# An antibody Fv against a Phaeovulum glutaredoxin domain-containing protein

The binder covers the N-terminal segment and neighbouring loops, strands and helix ends of a glutaredoxin domain-containing protein from Phaeovulum sp. This surface mixes nonpolar side chains, exposed backbone and several charges.

Target sequence: MATTKIDIYTRPGCGYCVAAKRLLVQHNLPFKEYDLSIPEHADALHQRAPQARTVPQIFVGALHIGGFDNLNQKLSGRQDKPQ

Starting Fv: VH: QVQLVQSGAEVKKPGSSVKVSCKASGGTGTYNDASWVRQAPGQGLEWMGWIFHKLGLKNYAQKFQGRVIITADESSNTAYMELNSLKSEDTAVYYCAKELYDESSLIRDDADEIKIIWGQGTMVTVSS VL: DIVLTQTPLSLPVSLGDQASISCRSSQSLVDSDGETYLHWYLQKPGQSPKLLIYKVSNRESGVPDRFSGSGSGTDFTLKISRVEAEDLGVYFCSQEDENFKVTFGAGTKLELK

This is the structural model for those sequences.
């Protein structure tokens, strides 16, 4: 069965990271948090999204959602959007 | 104690369509996701597709692409699977299934248990 | 699509025997998060499937410790150290990929000799 696979990459003291996590909680969506102060997490983000320069960065499985604004738009957007 | 309760058995003619419902009850919150799996008599499990309604995502197995439509209605906590252009080979038990997670603890880690719950199954018989 | 090949398809046993079921994947099942989403289900006659082992080796709550899962990459094994009557049924391996697609092995029927 498919399980919920939402990944968020964050840094300490990041206001948009807090806002993104609150948005996920508000929509009752489970997620894994990866703190970029840990080098393995930073390496993983670089491999998944080499162009990303900001935090937070959010993924749904292999799909790169983007940052807070992108997540917010997705959650208020179309509900039956094709993959 | 979330339960998935499916609609009753159906007998259909070739060329028609069937729509099976799957309601989540006995829990809290939004019906975010569902998978559909079928099993022909005496055969194995066959994944048909999946929906993540809140994020507007869905995928279908290639075999069913163009014949299956999976939808969800958040207000009723119900997912639906519609299979069109039915053939005798579509005679099977149809299951819905979903992940069950602790809504009071949404930050997950690798040690968290994965829990999957299944509906009771819906027999769909396709015969002339 | 990822193909899972289970062997054997039928496994006749006596109660108390050790049983071993193989699942081989057409490609590595390690996701970008470093986890391996390979699971084992048991379906008893007339019932819905039930999750037994998740992410290769983790027993679901209430699953006896005579069940163990192992493997990595493309090769996975489910073992039952002492088969009991309640263990009879069909075992399926499954995988989920990073696009939320799922496939199942064909199943292994654990049955009495």
């Amino acid at each position: 069965m498919a399980t919920t696979k939402i990944d968020i990459y964050t840094r300490p003291g990041c206001g948009y990271c807090v806002a993104a996590k609150r948005l996920l909680v508000q929509h009752n969506l489970p997620f894994k948090e990866y703190d970029l102060s840990i080098p393995e997490h930073a390496d993983a983000l670089h491999q998944r999204a080499p162009q990303a320069r900001t935090v937070p960065q959010i993924f749904v499985g292999a799909l790169h959602i983007g940052g807070f604004d992108n997540l917010n738009q997705k959650l208020s957007g179309r509900q039956d959007k094709p993959q | 104690q979330v339960q998935l309760v499916q609609s009753g058995a159906e007998v259909k003619k070739p060329g028609s369509s069937v729509k099976v419902s799957c309601k989540a009850s006995g829990g809290t919150g939004t019906y975010n996701d569902a998978s559909w799996v079928r099993q022909a008599p005496g055969q194995g499990l066959e994944w048909m597709g999946w929906i993540f309604h809140k994020l507007g995502l869905k995928n279908y197995a290639q075999k069913f692409q163009g014949r299956v439509i999976i939808t969800a209605d958040e207000s009723s906590n119900t997912a639906y699977m519609e299979l069109n252009s039915l053939k005798s080979e579509d005679t099977a038990v149809y299951y819905c299934a979903k992940e069950l997670y602790d809504e009071s603890s949404l930050i997950r880690d690798d040690a968290d248990e994965i829990k999957i719950i299944w509906g009771q199954g819906t027999m769909v018989t396709v015969s002339s | 699509d990822i193909v899972l090949t289970q062997t054997p398809l039928s496994l006749p046993v006596s109660l108390g025997d050790q049983a071993s079921i193989s699942c081989r994947s057409s490609q590595s099942l390690v996701d970008s998060d470093g986890e391996t989403y390979l699971h084992w289900y048991l379906q008893k006659p007339g019932q819905s499937p039930k999750l037994l082992i998740y992410k290769v080796s983790n027993r679901e709550s209430g699953v006896p410790d005579r069940f163990s899962g192992s493997g990595s990459g493309t090769d996975f094994t489910l073992k039952i150290s002492r088969v009991e009557a309640e263990d009879l049924g069909v075992y399926f391996c499954s995988q989920e990929d990073e696009n939320f697609k799922v496939t199942f092995g064909a199943g292994t029927k654990l049955e009495l000799k």

Nothing here is measured in an assay: all structures and effects on binding are a model's predictions. Binder residues are marked HC (heavy chain) or LC (light chain), unmarked residues belong to the target, and numbering is sequential along each chain. Each step alters the parent, the best design so far. Changes come in groups, so their individual roles can only be inferred.

## The N-terminus and the loop from N28 to F31

Step 1 changes HC S to Y at position 35, HC Y to N at position 101 and LC V to M at position 102. It scores below the parent. HC Y35 lies against M1 and T4, but HC N101 lacks the tyrosine's hydrogen bond to the N28 backbone, and LC M102 gives up A2. The pose shifts, possibly because larger side chains crowd the N-terminus.

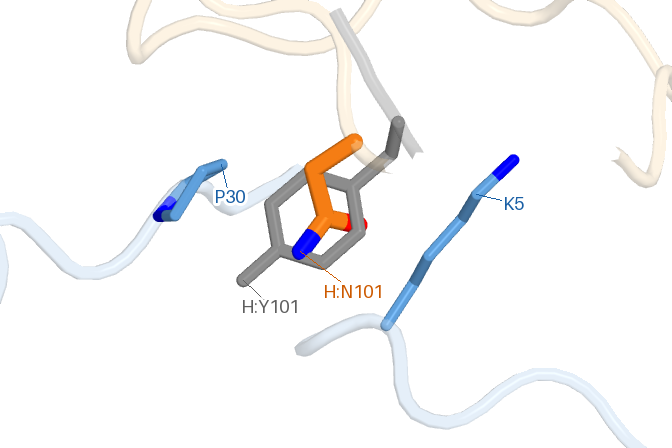
HC Y to N at position 101 near K5 and P30, with the old binder overlaid on the new pose, the old side chain gray, the new one orange and target residues blue. In every panel, a dashed line is a polar contact in that particular model; the text counts only contacts that most of the models share.

Step 2 combines HC L to I at position 55, HC L to E at position 106 and LC V to Y at position 102, and comes out far behind in the prediction. No reliable pose emerges. In the parent, HC L55 meets V60 and L75, HC L106 covers V25, N28 and P30, and LC V102 touches M1 and A2. Charge or bulk may suit these largely nonpolar sites poorly.

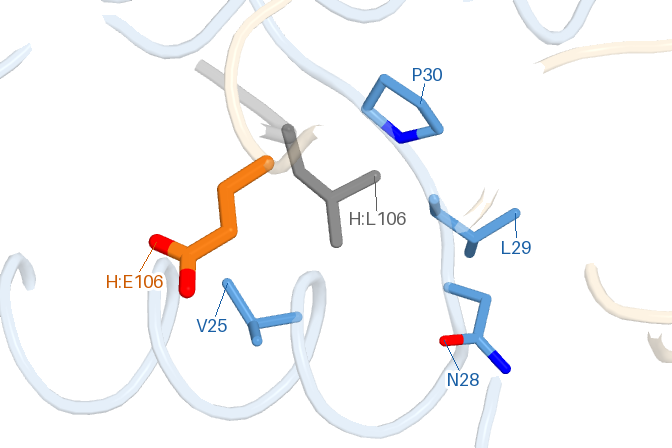
HC L to E at position 106, with V25, N28, L29 and P30.

In step 3, HC Y to R at position 101, LC Y to N at position 37 and LC D to E at position 97 together score below the parent. HC R101 loses N28 and P30 and only grazes T4. Both LC positions let go of K5, as does the salt bridge from LC D31, suggesting that two separate patches suffer.

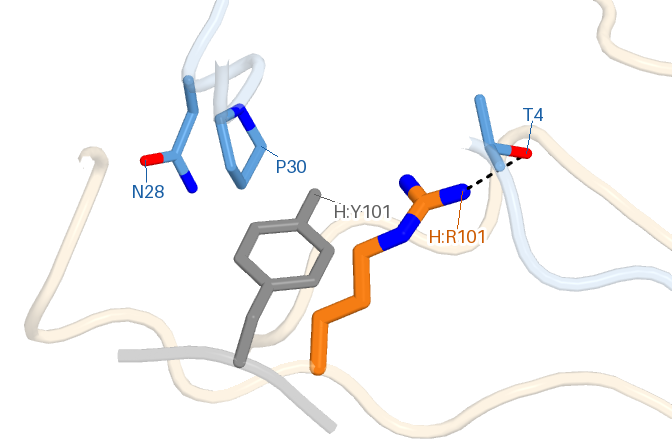
HC Y to R at position 101, with T4, N28 and P30.

Step 4 changes HC R to E at position 108, LC S to M at position 32 and LC S to T at position 94, and scores far below the parent. HC R108 rests on P30 and F31 and pairs with the F31 backbone, whereas glutamate hardly reaches F31. That loss is a plausible cause, since LC M32 retains R48 and LC T94 forfeits only a marginal touch on M1.

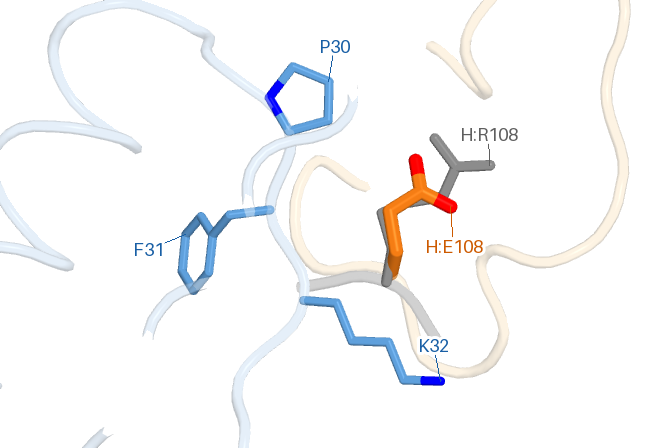
HC R to E at position 108, with P30, F31 and K32.

With HC G to W at position 56, HC E to N at position 99 and HC L to Y at position 106, step 5 comes out behind in the prediction. HC W56 gains a bond to the K74 backbone and contacts with G77, K81 and P82. However, HC N99 bonds to the backbone of A2 instead of T4, and HC Y106 leaves V25 and P30. Gains at the edge apparently cannot offset central losses.

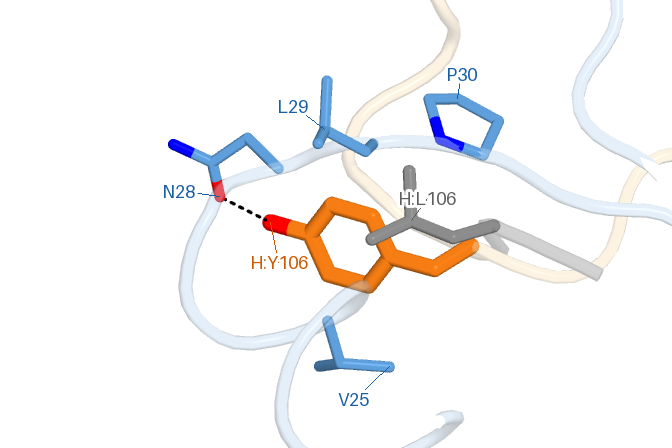
HC L to Y at position 106, with V25, N28, L29 and P30.

Step 6 makes HC S to D at position 35, HC R to H at position 108 and LC D to Y at position 97. The result scores below the parent. HC D35 meets M1, an unpromising neighbour for a carboxylate. HC H108 preserves the backbone pairing with F31 but not the packing, LC Y97 drops the bond to K5, and the binder shifts.

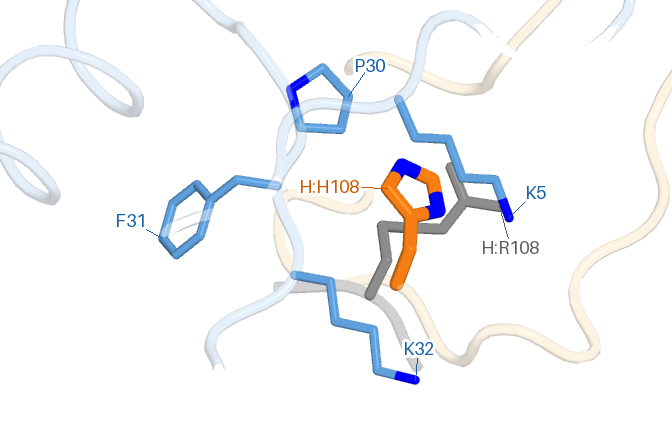
HC R to H at position 108, with K5, P30, F31 and K32.

Step 7, comprising HC K to T at position 58, HC Y to G at position 101 and HC E to G at position 103, comes out behind in the prediction. HC position 58 has no stable contact either way, while HC G101 surrenders N28 and P30. The glycines may also loosen CDR-H3.

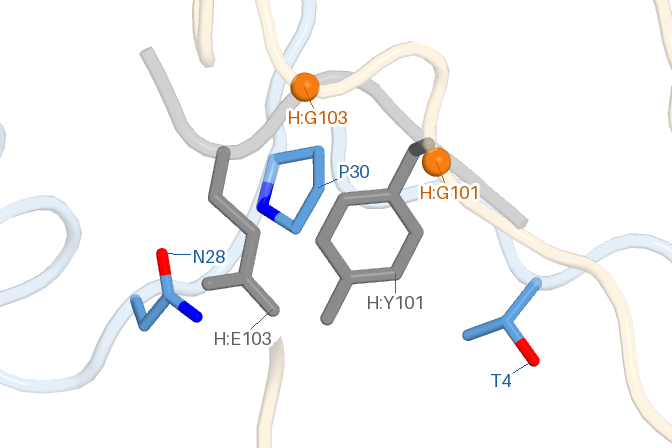
HC Y to G at position 101 and E to G at position 103, with T4, N28 and P30.

## A2 to T4 and the patch at L29 and V60

Step 8 changes HC D to L at position 33, HC A to T at position 111 and LC S to F at position 32. It scores above the parent, and all three changes carry forward. Where aspartate only brushes A2, HC L33 sits against A2 and T3, whose methyl groups suit a nonpolar partner. HC T111 has no lasting contact and LC F32 eases away from R48, so the leucine is the likeliest contributor, though it is not tested alone.

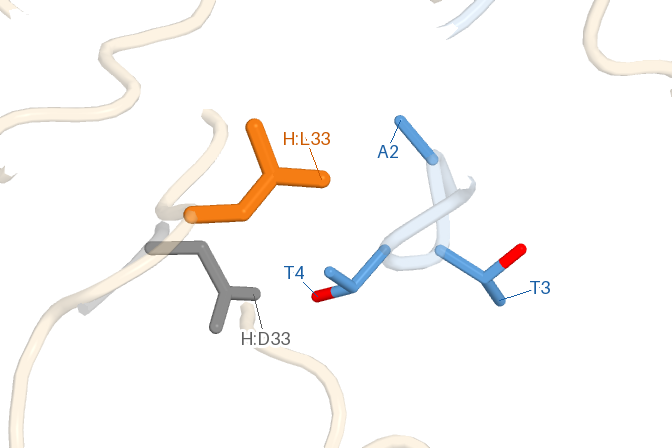
HC D to L at position 33, with A2, T3 and T4.

In step 9, HC L to E at position 33, HC F to E at position 52 and HC R to S at position 108 score below the new parent. HC E33 largely withdraws from A2 and T3, HC E52 from T4, L29 and V60, and HC S108 from P30 and F31. The carboxylates probably match this uncharged surface poorly.

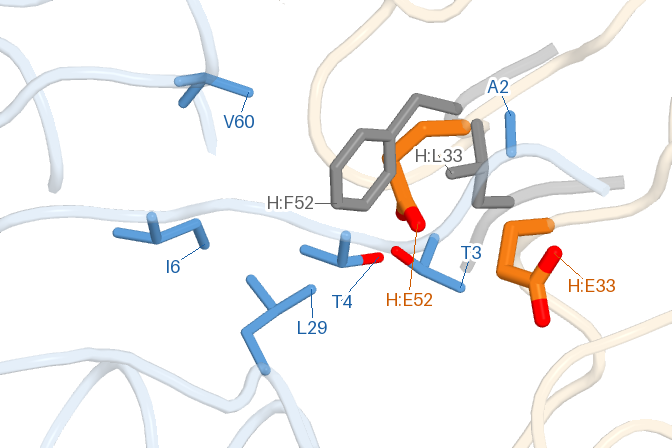
HC F to E at position 52 and L to E at position 33, with A2, T3, T4, L29 and V60.

Step 10 joins HC F to K at position 52, HC K to A at position 54 and HC Y to H at position 101, and comes out far behind in the prediction. HC K52 keeps V60 and bonds to the T3 backbone but leaves T4 and L29. HC H101 trades N28 for a bond to T4, while HC position 54 remains marginal. Placing a charge beside V60 may be the main cost.

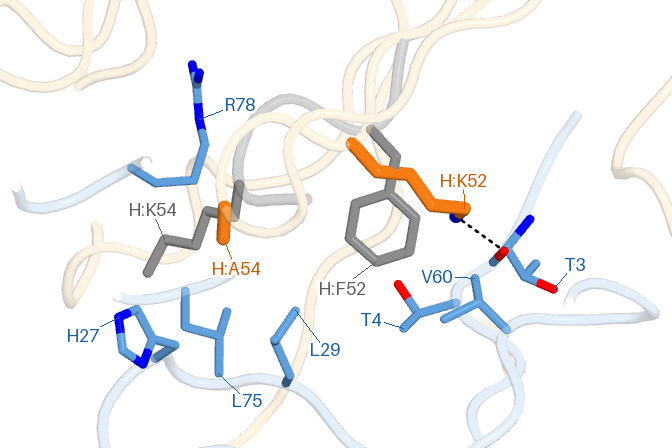
HC F to K at position 52 and K to A at position 54, with T3, T4, H27, L29 and V60.

## K5, the turn at G61 and the CDR-H3 contacts

Step 11 changes HC E to D at position 103, LC E to K at position 98 and LC F to Y at position 100, scoring below the parent. HC E103 hydrogen-bonds to N28 in this parent, and aspartate seems too short to do so. LC K98 keeps its backbone bond to A62 but loses the packing. New bonds from LC Y100 to the K5 and G61 backbones do not rescue the combination.

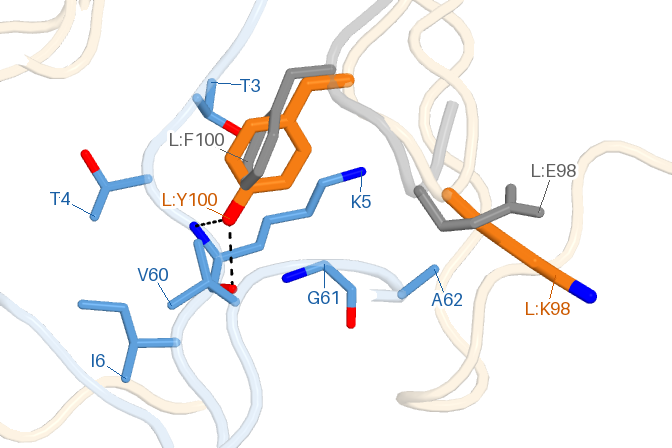
LC F to Y at position 100 and E to K at position 98, with K5, V60, G61 and A62.

HC E to S at position 103, HC I to H at position 114 and LC H to L at position 39 make up step 12, which comes out behind in the prediction. These positions lose, respectively, the bond to N28, the packing against T3 and a faint touch on M1. None of the new side chains finds a replacement partner.

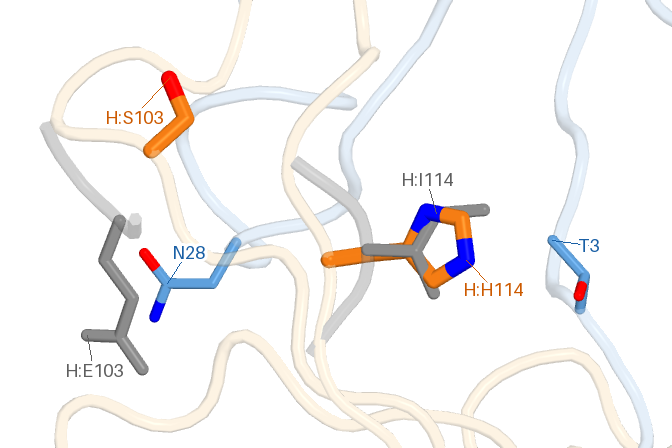
HC I to H at position 114 and E to S at position 103, with T3 and N28.

Step 13 makes HC E to S at position 99, LC D to Y at position 31 and LC F to Q at position 100. It scores below the parent. HC S99 exchanges the bonds to T4 for one to the A2 backbone, and LC Y31 cannot form the salt bridge with K5. LC Q100 merely skims a site where phenylalanine contacts A2, K5, V60 and G61, suggesting that a ring fits better.

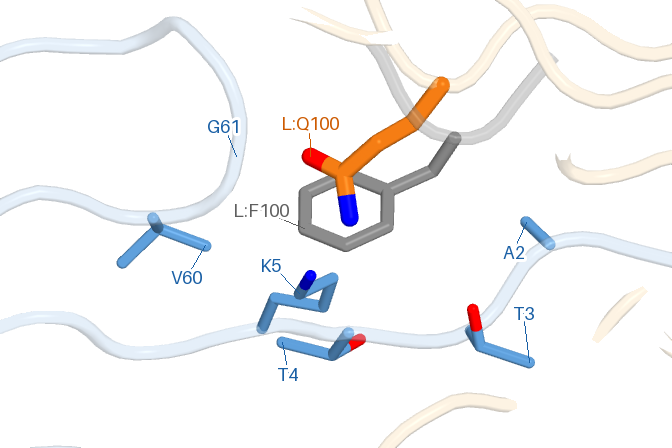
LC F to Q at position 100, with A2, K5, V60 and G61.

## The surface from P30 to L63 and the C-terminal tail

Step 14 changes HC F to L at position 52, HC Y to H at position 101 and LC Y to K at position 37. It comes out ahead in the prediction and becomes the parent. The changed residues' contacts do not explain this: HC L52 and LC K37 only graze their former partners, and HC H101 keeps just P30. Neighbours may settle more closely, as HC T30 now meets N28 and HC K54 and HC L55 reach L29. The same histidine appears in step 10, so it does not decide the outcome alone.

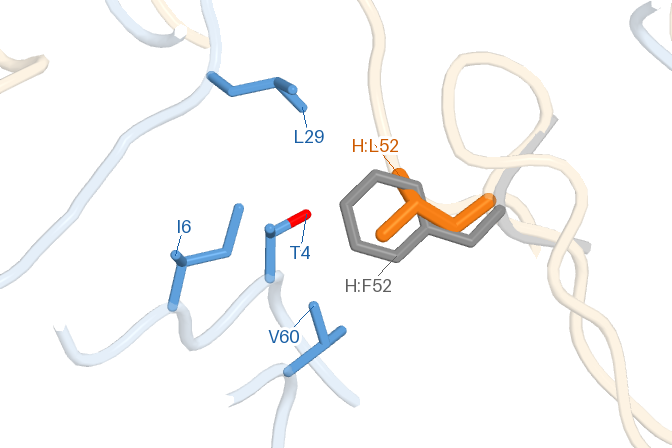
HC F to L at position 52, with T4, I6, L29 and V60.

In step 15, HC N to W at position 32, HC I to D at position 114 and LC E to Y at position 96 score far below the parent. Both aromatic residues add packing around T4, but HC W32 lacks the bond to the N28 backbone and HC D114 leaves T3. HC L33 also loses A2 and HC V37 loses M1, so the added bulk may unseat the N-terminus.

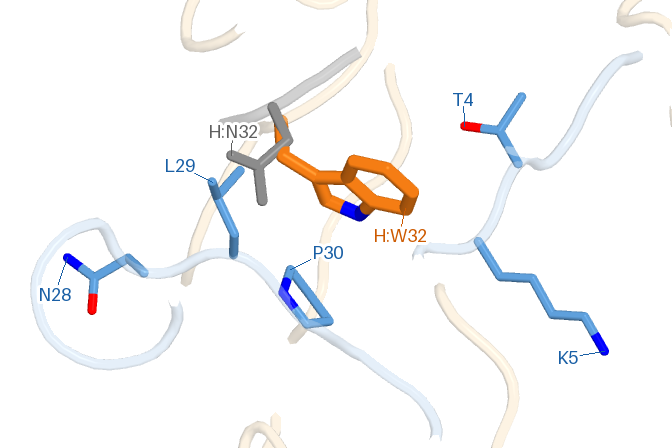
HC N to W at position 32, with T4, K5, N28 and P30.

Step 16 combines HC L to Y at position 57, HC E to L at position 99 and HC H to R at position 101. It comes out far behind in the prediction, with a pose too uncertain to interpret. In the parent, HC L57 contacts V60 and L63, HC H101 touches P30, and HC E99 bonds to T4. Leucine's side chain cannot make such bonds, which is one possible cause.

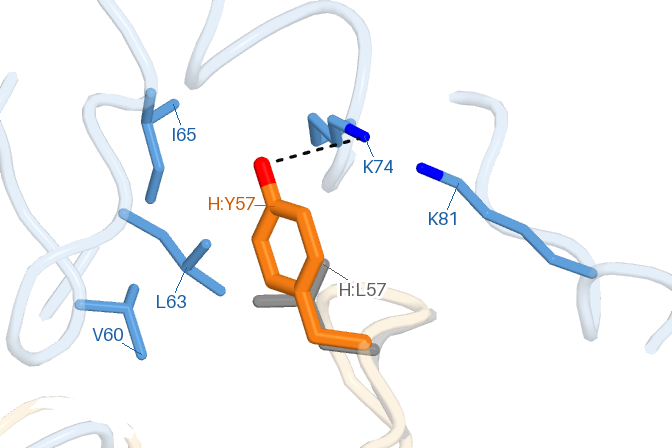
HC L to Y at position 57, with V60, L63, I65, K74 and K81.

Step 17 changes HC I to V at position 51, HC K to P at position 58 and LC E to P at position 98, and scores far below the parent. The binder cannot be placed reliably. In the parent, HC I51 grazes D80, HC K58 forms a salt bridge with it, and LC E98 pairs with the A62 backbone. Proline restricts the backbone and lacks an amide hydrogen, so it may distort either loop.

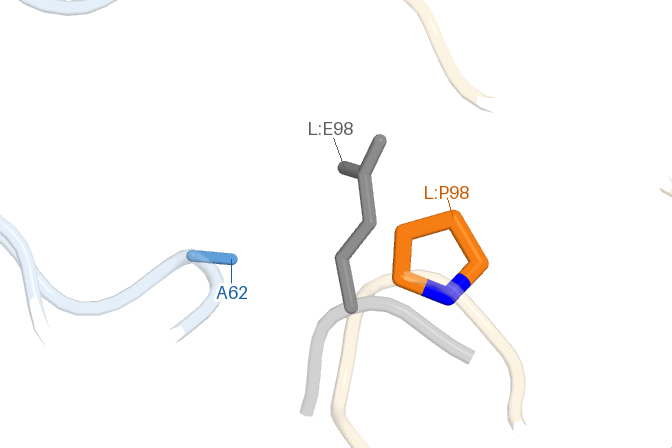
LC E to P at position 98 near A62, with the variant overlaid on the parent's pose.

## The interface as a whole

The best design comes from step 14 and scores far above the start, with a confidently predicted interface. It carries HC L33, HC T111 and LC F32 from step 8, plus HC L52, HC H101 and LC K37.

Final Fv: VH: QVQLVQSGAEVKKPGSSVKVSCKASGGTGTYNLASWVRQAPGQGLEWMGWILHKLGLKNYAQKFQGRVIITADESSNTAYMELNSLKSEDTAVYYCAKELHDESSLIRDDTDEIKIIWGQGTMVTVSS VL: DIVLTQTPLSLPVSLGDQASISCRSSQSLVDFDGETKLHWYLQKPGQSPKLLIYKVSNRESGVPDRFSGSGSGTDFTLKISRVEAEDLGVYFCSQEDENFKVTFGAGTKLELK

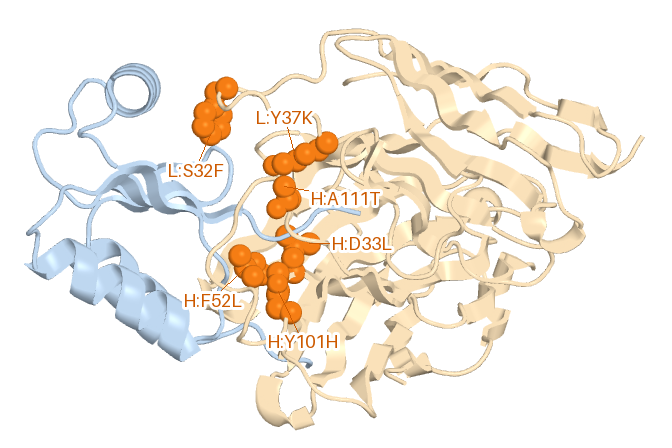
The final complex, with the target pale blue, the binder pale orange and side chains that differ from the start as orange spheres.

The predictions favor a binder that encloses the target's N-terminus in nonpolar side chains: HC V37, HC I116, HC W118 and LC V102 around M1, HC L33 at A2 and HC I114 at T3. They favor leucines at HC positions 55, 57 and 106 over V25, L29, P30, V60 and L63, an uncharged hydrophobic residue at HC position 52, and phenylalanine at LC position 100.

The favored polar contacts often involve target backbone: HC E99 with T4, HC N32 with N28, HC L106 and HC R108 with F31, and LC E98 with A62. Designs that retain the long HC E103 also fare better. Complementary charges complete the modelled interface, with LC D33 at K5, HC D110 at K32 and HC K58 at D80.

As far as grouped changes can show, the predictions disfavor charges on the nonpolar patches, shorter side chains at HC positions 99 and 108, prolines in the contacting loops, and large aromatic residues that add contacts while displacing established ones.